Designing a nanobody against a death-on-curing family toxin

How does a binder grip a surface where charged side chains crowd around a few oily ones? Covering a charge costs it its water, and a hydrogen bond or opposite charge must make up the loss. That is the problem posed by a largely helical site on our target, a Streptomyces death-on-curing family toxin from a type II toxin-antitoxin system.

The target: MHRPRARMFGTPAYEDPYEQAAALLHAIATNHPLVDGNKRTAWLAAATFLAVNGIDLADTDQELAYNLVIDVAAGHETEIARIAGRLRSL

The starting nanobody: QVQLVESGGGLVQPGGSLRLSCVDSRSIIRYYIKNWYRQAPGKERELVAALSTSGRTYYADSVKGRFTISRDNAKNTVYLQMRDLKPEDTAVYYCNLFDFDRDETVPWGQGTQVTVSS

In silico complex, binder last:
Amino acid sequence: MHRPRARMFGTPAYEDPYEQAAALLHAIATNHPLVDGNKRTAWLAAATFLAVNGIDLADTDQELAYNLVIDVAAGHETEIARIAGRLRSL
Amino acid sequence: QVQLVESGGGLVQPGGSLRLSCVDSRSIIRYYIKNWYRQAPGKERELVAALSTSGRTYYADSVKGRFTISRDNAKNTVYLQMRDLKPEDTAVYYCNLFDFDRDETVPWGQGTQVTVSS
């Protein structure tokens, strides 16, 4: 899994794995927000990214995880730091 | 279809408490994820608390320890107990329900205004 590529300005945009996962989730979920497959893909990508980085969300409440994805897809959650915080709270 | 009615808002001094209620006319809250959002003037709507059907909770960092989401299935009501209120909690508060199995949300209600001011 590639890290988000915001380093083109000479500084890393996200060093925290949760912020990196949030950026990935946001990018996928907002690309085609009305496609159901995008919501599931966004969650899977973020969860897989965190797992590869040693953060296991296997026991997380699936409903709260999907609640986050829906908010991001609908544009109700746009701040990467807040998305990361919601991921961290799962 | 489903109608949500929020109530319990008002004007309160810093440090005060309010309990918001959200009544669902169709008796469906047991089967839905229950959410409270707020929207301050000039800001995006944000999730402040959620309660899954299994009883797991989420709270935004800005309200953690001060707000408690709960439900009464018999009264078909979702609550948000707010304590130690601060001026930055001033917003219109909305409840919303999400049906995880059907990937469906219910229409937004009108919300209830909370104003925290000295």

Residues are numbered sequentially along each chain, not by an antibody scheme. Nothing here is measured: the structures are computed, and each effect comes from comparing modelled interfaces. Every candidate is built on the best design so far and judged against it.

1. The binder's S52, in CDR2, hydrogen-bonds to target D61 and lies against E63 and L64. What does the extra methyl group of S52T do? Prediction: binding is weaker. The model cannot place this candidate reliably, so its contacts are unknown, but a branched side chain may be too bulky here.

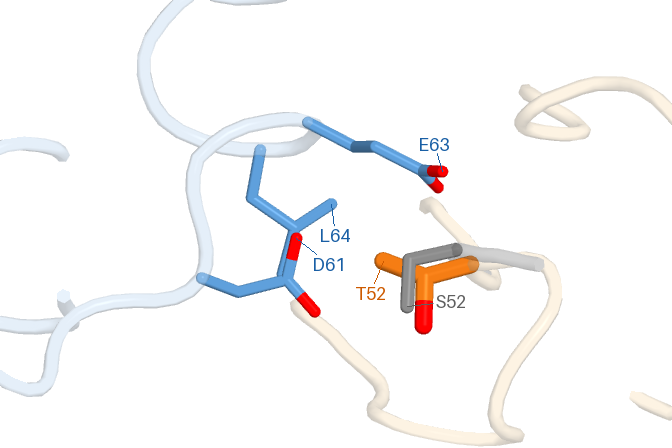
S52T overlaid on the earlier pose by target D61, E63 and L64, with the old side chain gray, the new orange and the target blue. Dashes in these pictures mark polar contacts in a single prediction; some don't hold up in repeat predictions, and the text doesn't count them.

2. Also in CDR2, S54 hydrogen-bonds to target D61, while Y58 rests on target R86 and S89. What follows from pairing S54Y with Y58F? Prediction: the pair is harmful. One substitution adds a ring and the other removes a hydroxyl, but with no trustworthy pose we cannot blame either.

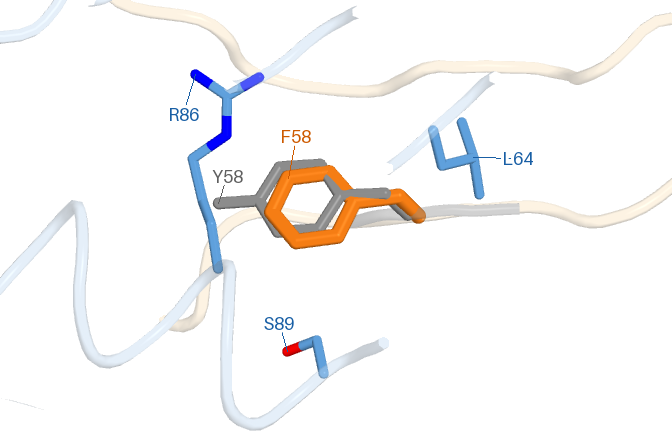
Y58F overlaid on the earlier pose, with target L64, R86 and S89.

3. In CDR1, N35 hydrogen-bonds to target N67, and S52, as we saw, to D61. How does N35L with S52R fare? Prediction: the candidate binds worse. Its placement is uncertain. Leucine cannot make the amide's hydrogen bond, and arginine may be too large despite the acids nearby; either could be responsible.

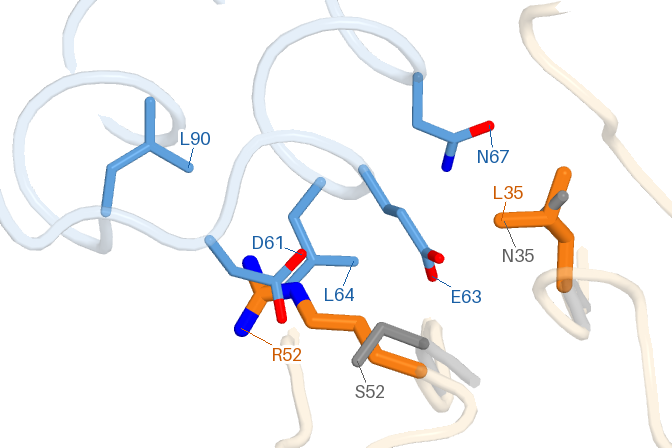
N35L and S52R overlaid on the earlier pose, with target D61, E63, L64 and N67.

4. F100, in CDR3, lies against target Q62, E63 and Y66. What happens when F100R trades its ring for a positive charge? Prediction: the modelled interface improves, and we keep the substitution. R100 retains contact with Y66. Elsewhere, framework E44 gains a hydrogen bond to target T78 and a salt bridge to R82, framework E46 meets R82, and the binder's D103 no longer sits close to the like charge of target D36. The benefit may come from this wider adjustment.

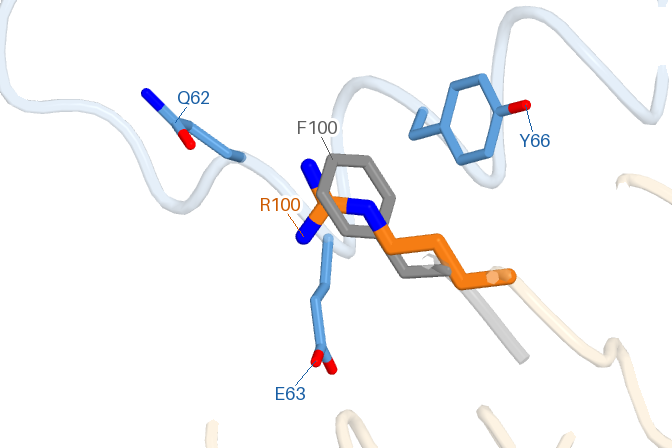
F100R with target Q62, E63 and Y66.

5. T53, in CDR2, nestles against target E63 and hydrogen-bonds to it through both backbone and side chain. What is the effect of T53G? Prediction: binding weakens. Only the backbone bond survives, which suggests that the side chain does useful work.

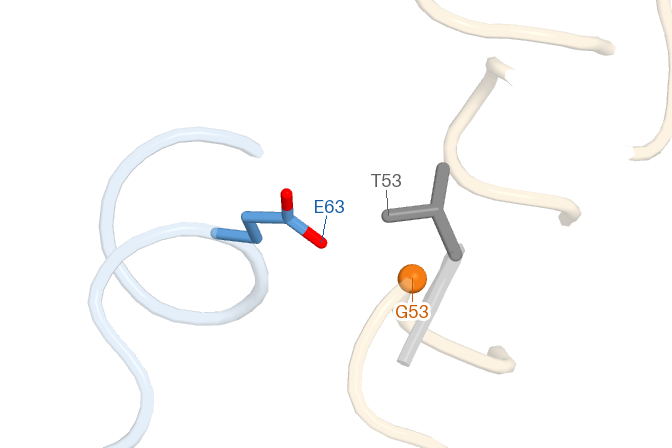
T53G with target E63.

6. S54 hydrogen-bonds to target D61, and D103 in CDR3 now has a salt bridge to target K39 and a hydrogen bond to Y66. What do S54R and D103L do together? Prediction: binding is stronger, and both are carried forward. R54 only grazes E63, while L103 settles against K39, R40, Y66 and I70. The binder's R100 shifts from Y66 into a salt bridge with E63, and E46 leaves R82. Leucine plausibly suits the carbon stems of lysine and arginine and their nonpolar neighbours, though neither substitution is tested alone.

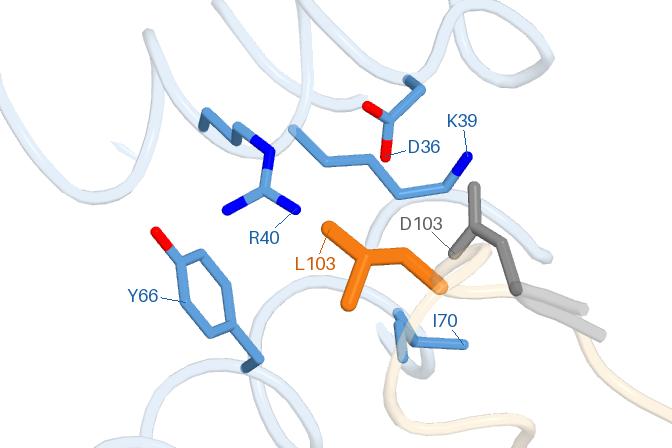
D103L with target D36, K39, R40, Y66 and I70.

7. F98, in CDR3, now spans target N67, I70, D71 and H76. How does F98I, another nonpolar residue, compare? Prediction: the modelled interface deteriorates. I98 reaches only N67 and I70; the binder's T105 and W108 also lose target H76, and I33 loses N67. The broad ring probably supports packing across this whole patch.

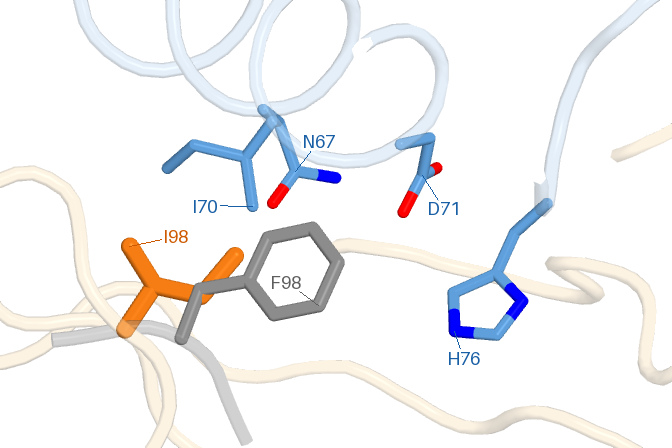
F98I with target N67, I70, D71 and H76.

8. The binder's L103 covers target K39, R40, Y66 and I70. What about its isomer, in L103I? Prediction: the substitution is harmful. I103 keeps only K39. Branching nearer the backbone seems to fit this surface less well, so oiliness alone is not enough.

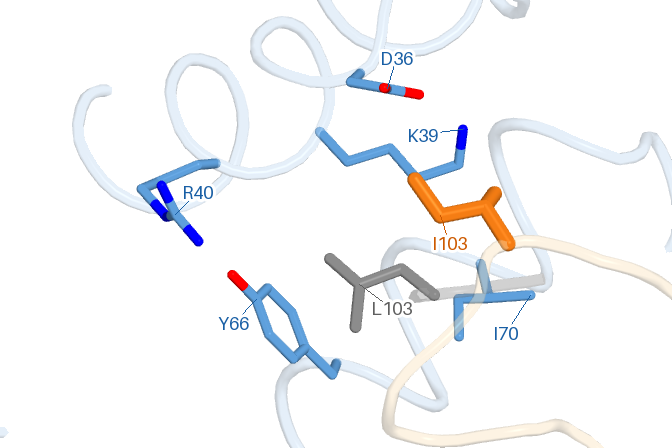
L103I with target K39, R40, Y66 and I70.

9. T105, in CDR3, touches target H76. What does the large ring of T105W bring? Prediction: binding is much weaker. W105 reaches I70, A74 and H76, but the binder's F98 loses N67, D71 and H76. The tryptophan apparently makes its contacts at its neighbour's expense.

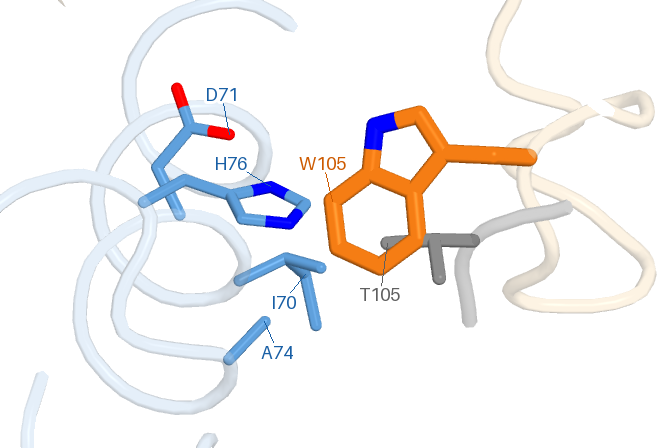
T105W with target I70, D71, A74 and H76.

10. Return to T53, with its hydrogen bonds and close fit to target E63. What happens when T53S keeps the hydroxyl and drops the methyl? Prediction: the candidate binds worse. The hydrogen bonds persist, but the packing goes. Taken with the glycine result, this suggests that threonine's methyl contributes in its own right.

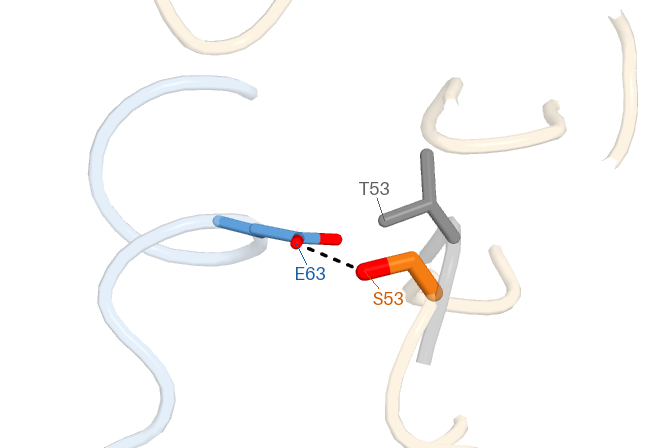
T53S with target E63.

11. S52 sits among target D61, E63 and L64, and Y58 against R86 and S89. How does the model receive S52Y with Y58H? Prediction: the interface deteriorates sharply, and no dependable pose emerges. Crowding at binder position 52 would fit the earlier candidates, but the histidine may share the blame.

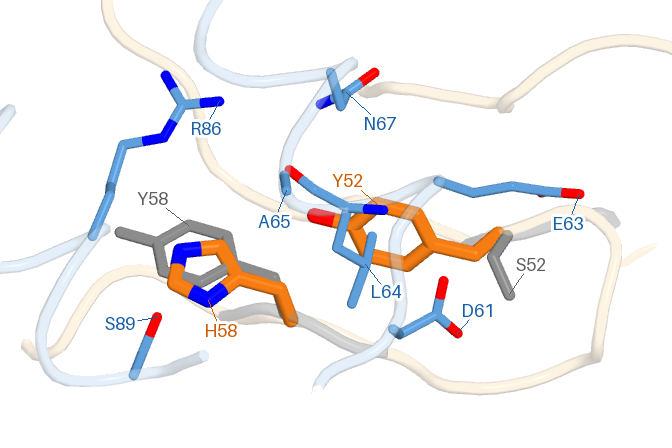
S52Y and Y58H overlaid on the earlier pose, with target D61, E63, L64, R86 and S89.

12. Consider again L103, against target K39, R40, Y66 and I70. What does an aromatic side chain do, in L103Y? Prediction: it is harmful. Y103 touches D36, K39, Y66 and I70 but not R40, and the binder's F98 and T105 both lose target H76. The larger ring may push CDR3 out of position.

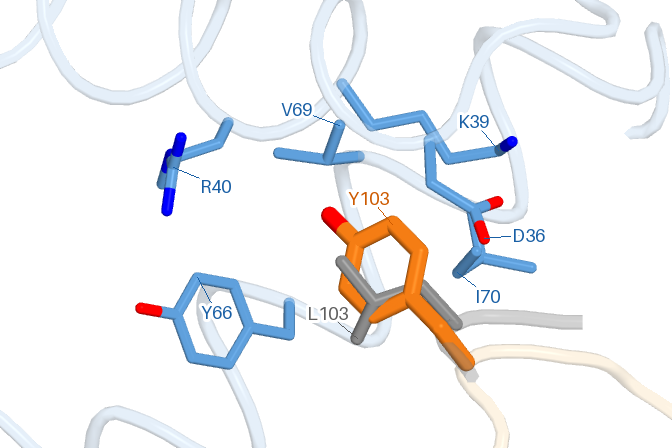
L103Y with target D36, K39, R40, Y66 and I70.

13. N35 hydrogen-bonds to target N67. Where does N35T, shorter but still polar, lead? Prediction: binding is weaker. The nanobody adopts a different pose, with T35 against target T48. The bond between the two asparagines may help hold the original arrangement.

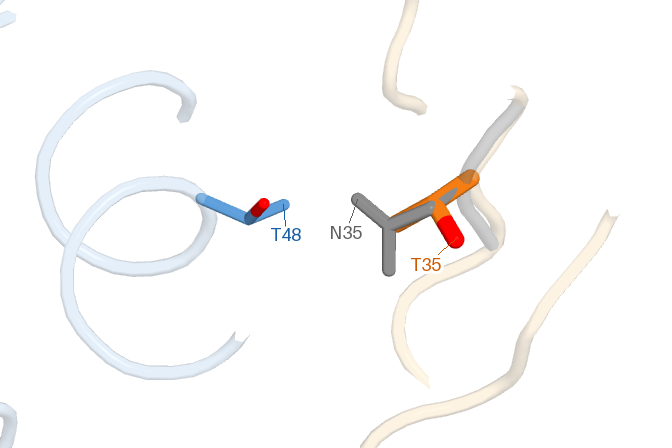
N35T with target T48, the earlier binder overlaid on the new pose.

14. I33, in CDR1, leans on target E63 and N67. What comes of trimming one carbon with I33V? Prediction: the candidate binds better, so valine stays. V33 touches the same residues. The binder's R56 gains hydrogen bonds to the backbone of target S89 and L90, F98 trades D71 and H76 for Y66, and R100 loses its salt bridge to E63. The smaller residue may let the nanobody settle differently, though these mixed changes give no clear explanation.

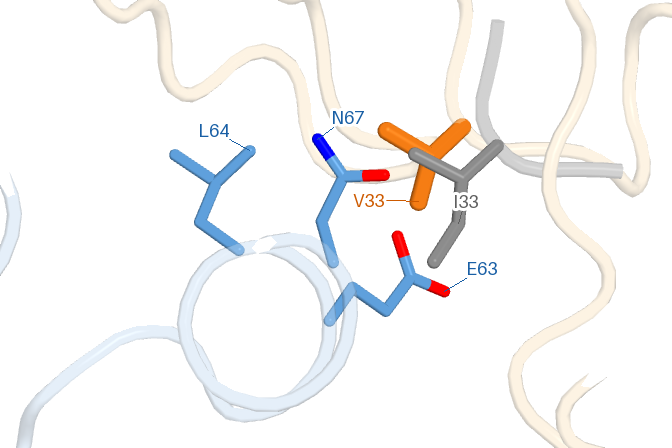
I33V with target E63, L64 and N67.

15. S52 still bonds to target D61 beside E63 and L64, and L103 now rests on K39 and Y66. What if S52G and L103G remove both side chains? Prediction: the pair is very harmful. G52 merely brushes E63 and L64, and G103 scarcely reaches K39 and I70. The binder's R100 leaves E63, though it also escapes the like charge of R40. Lost contact and looser loops are likely causes, but we cannot divide the cost between the glycines.

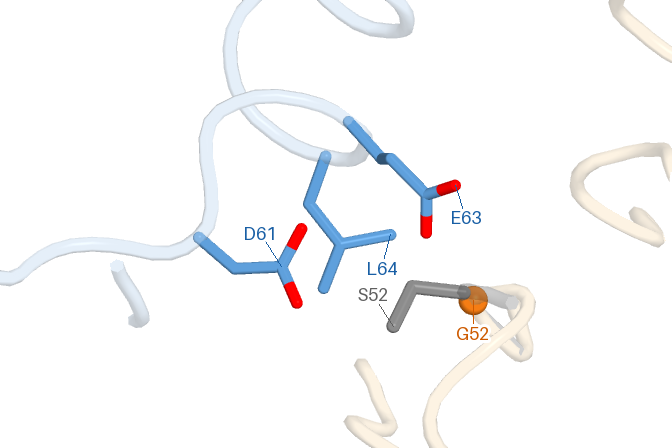
S52G with target D61, E63 and L64.

16. T57, in CDR2, makes only glancing contact with target L64. What does the rigid ring of T57P do? Prediction: it is harmless but brings no real gain, so threonine stays. Proline has the same faint contact, suggesting that this side chain matters little to the interface.

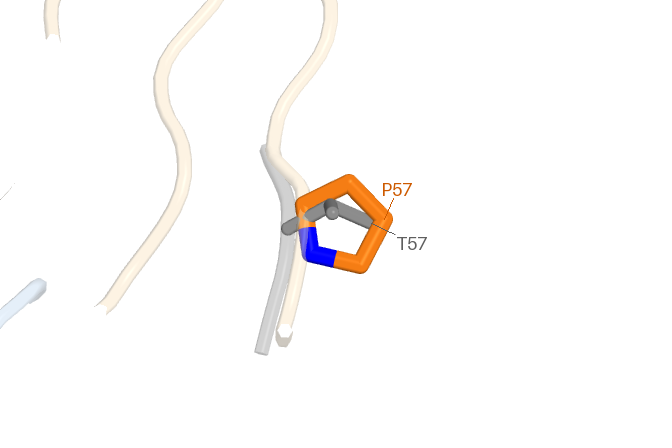
T57P, with no target residue near enough to draw.

17. S52 hydrogen-bonds to target D61 and adjoins E63 and L64. How does a negative charge fare there, in S52E? Prediction: the candidate binds far worse. No pose is convincing, but a longer, acidic side chain between two target acids would be expected to suffer both crowding and repulsion.

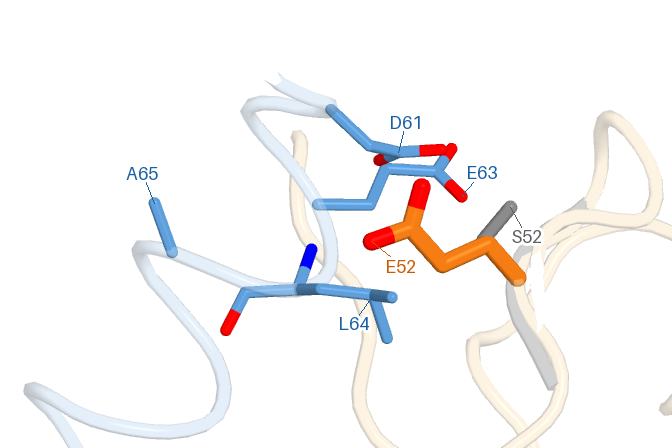
S52E overlaid on the earlier pose, with target D61, E63, L64 and A65.

The best design overall is candidate 14, carrying I33V, S54R, F100R and D103L. It is predicted to bind far better than the starting nanobody, with moderate confidence in the modelled interface.

Its sequence: QVQLVESGGGLVQPGGSLRLSCVDSRSIIRYYVKNWYRQAPGKERELVAALSTRGRTYYADSVKGRFTISRDNAKNTVYLQMRDLKPEDTAVYYCNLFDRDRLETVPWGQGTQVTVSS

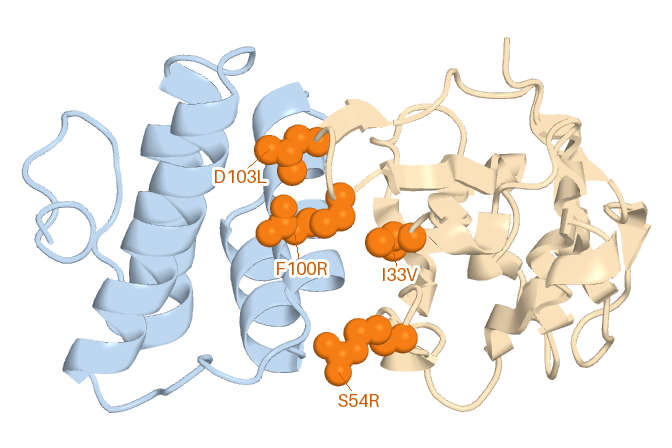
The whole final complex, target pale blue and binder pale orange, with side chains that differ from the start as orange spheres.

So what does this target want? Along its stretch from D61 to D71, the predictions favor compact hydrogen-bonding partners on the binder: serine at 52 for D61, threonine at 53 for E63 and asparagine at 35 for N67, with valine at 33 beside them. In CDR3 they favor phenylalanine at 98 over target Y66, N67 and I70, arginine at 100 by E63 and Y66, and leucine at 103 against K39 and Y66. Arginine at 54 accompanies that leucine, its own value unknown.

The model also has binder Y37 bonding to D71, W108 against H76, E44 and E46 near T78 and R82, and L47, R56 and Y58 along the target's C-terminal end, although no candidate tests these individually.

The predictions argue against bulk or negative charge at binder position 52, trimming 53, replacing the amide at 35 or the ring at 98, reshaping leucine 103, and tryptophan at 105. They favor side chains that fit their own patch without displacing their neighbours.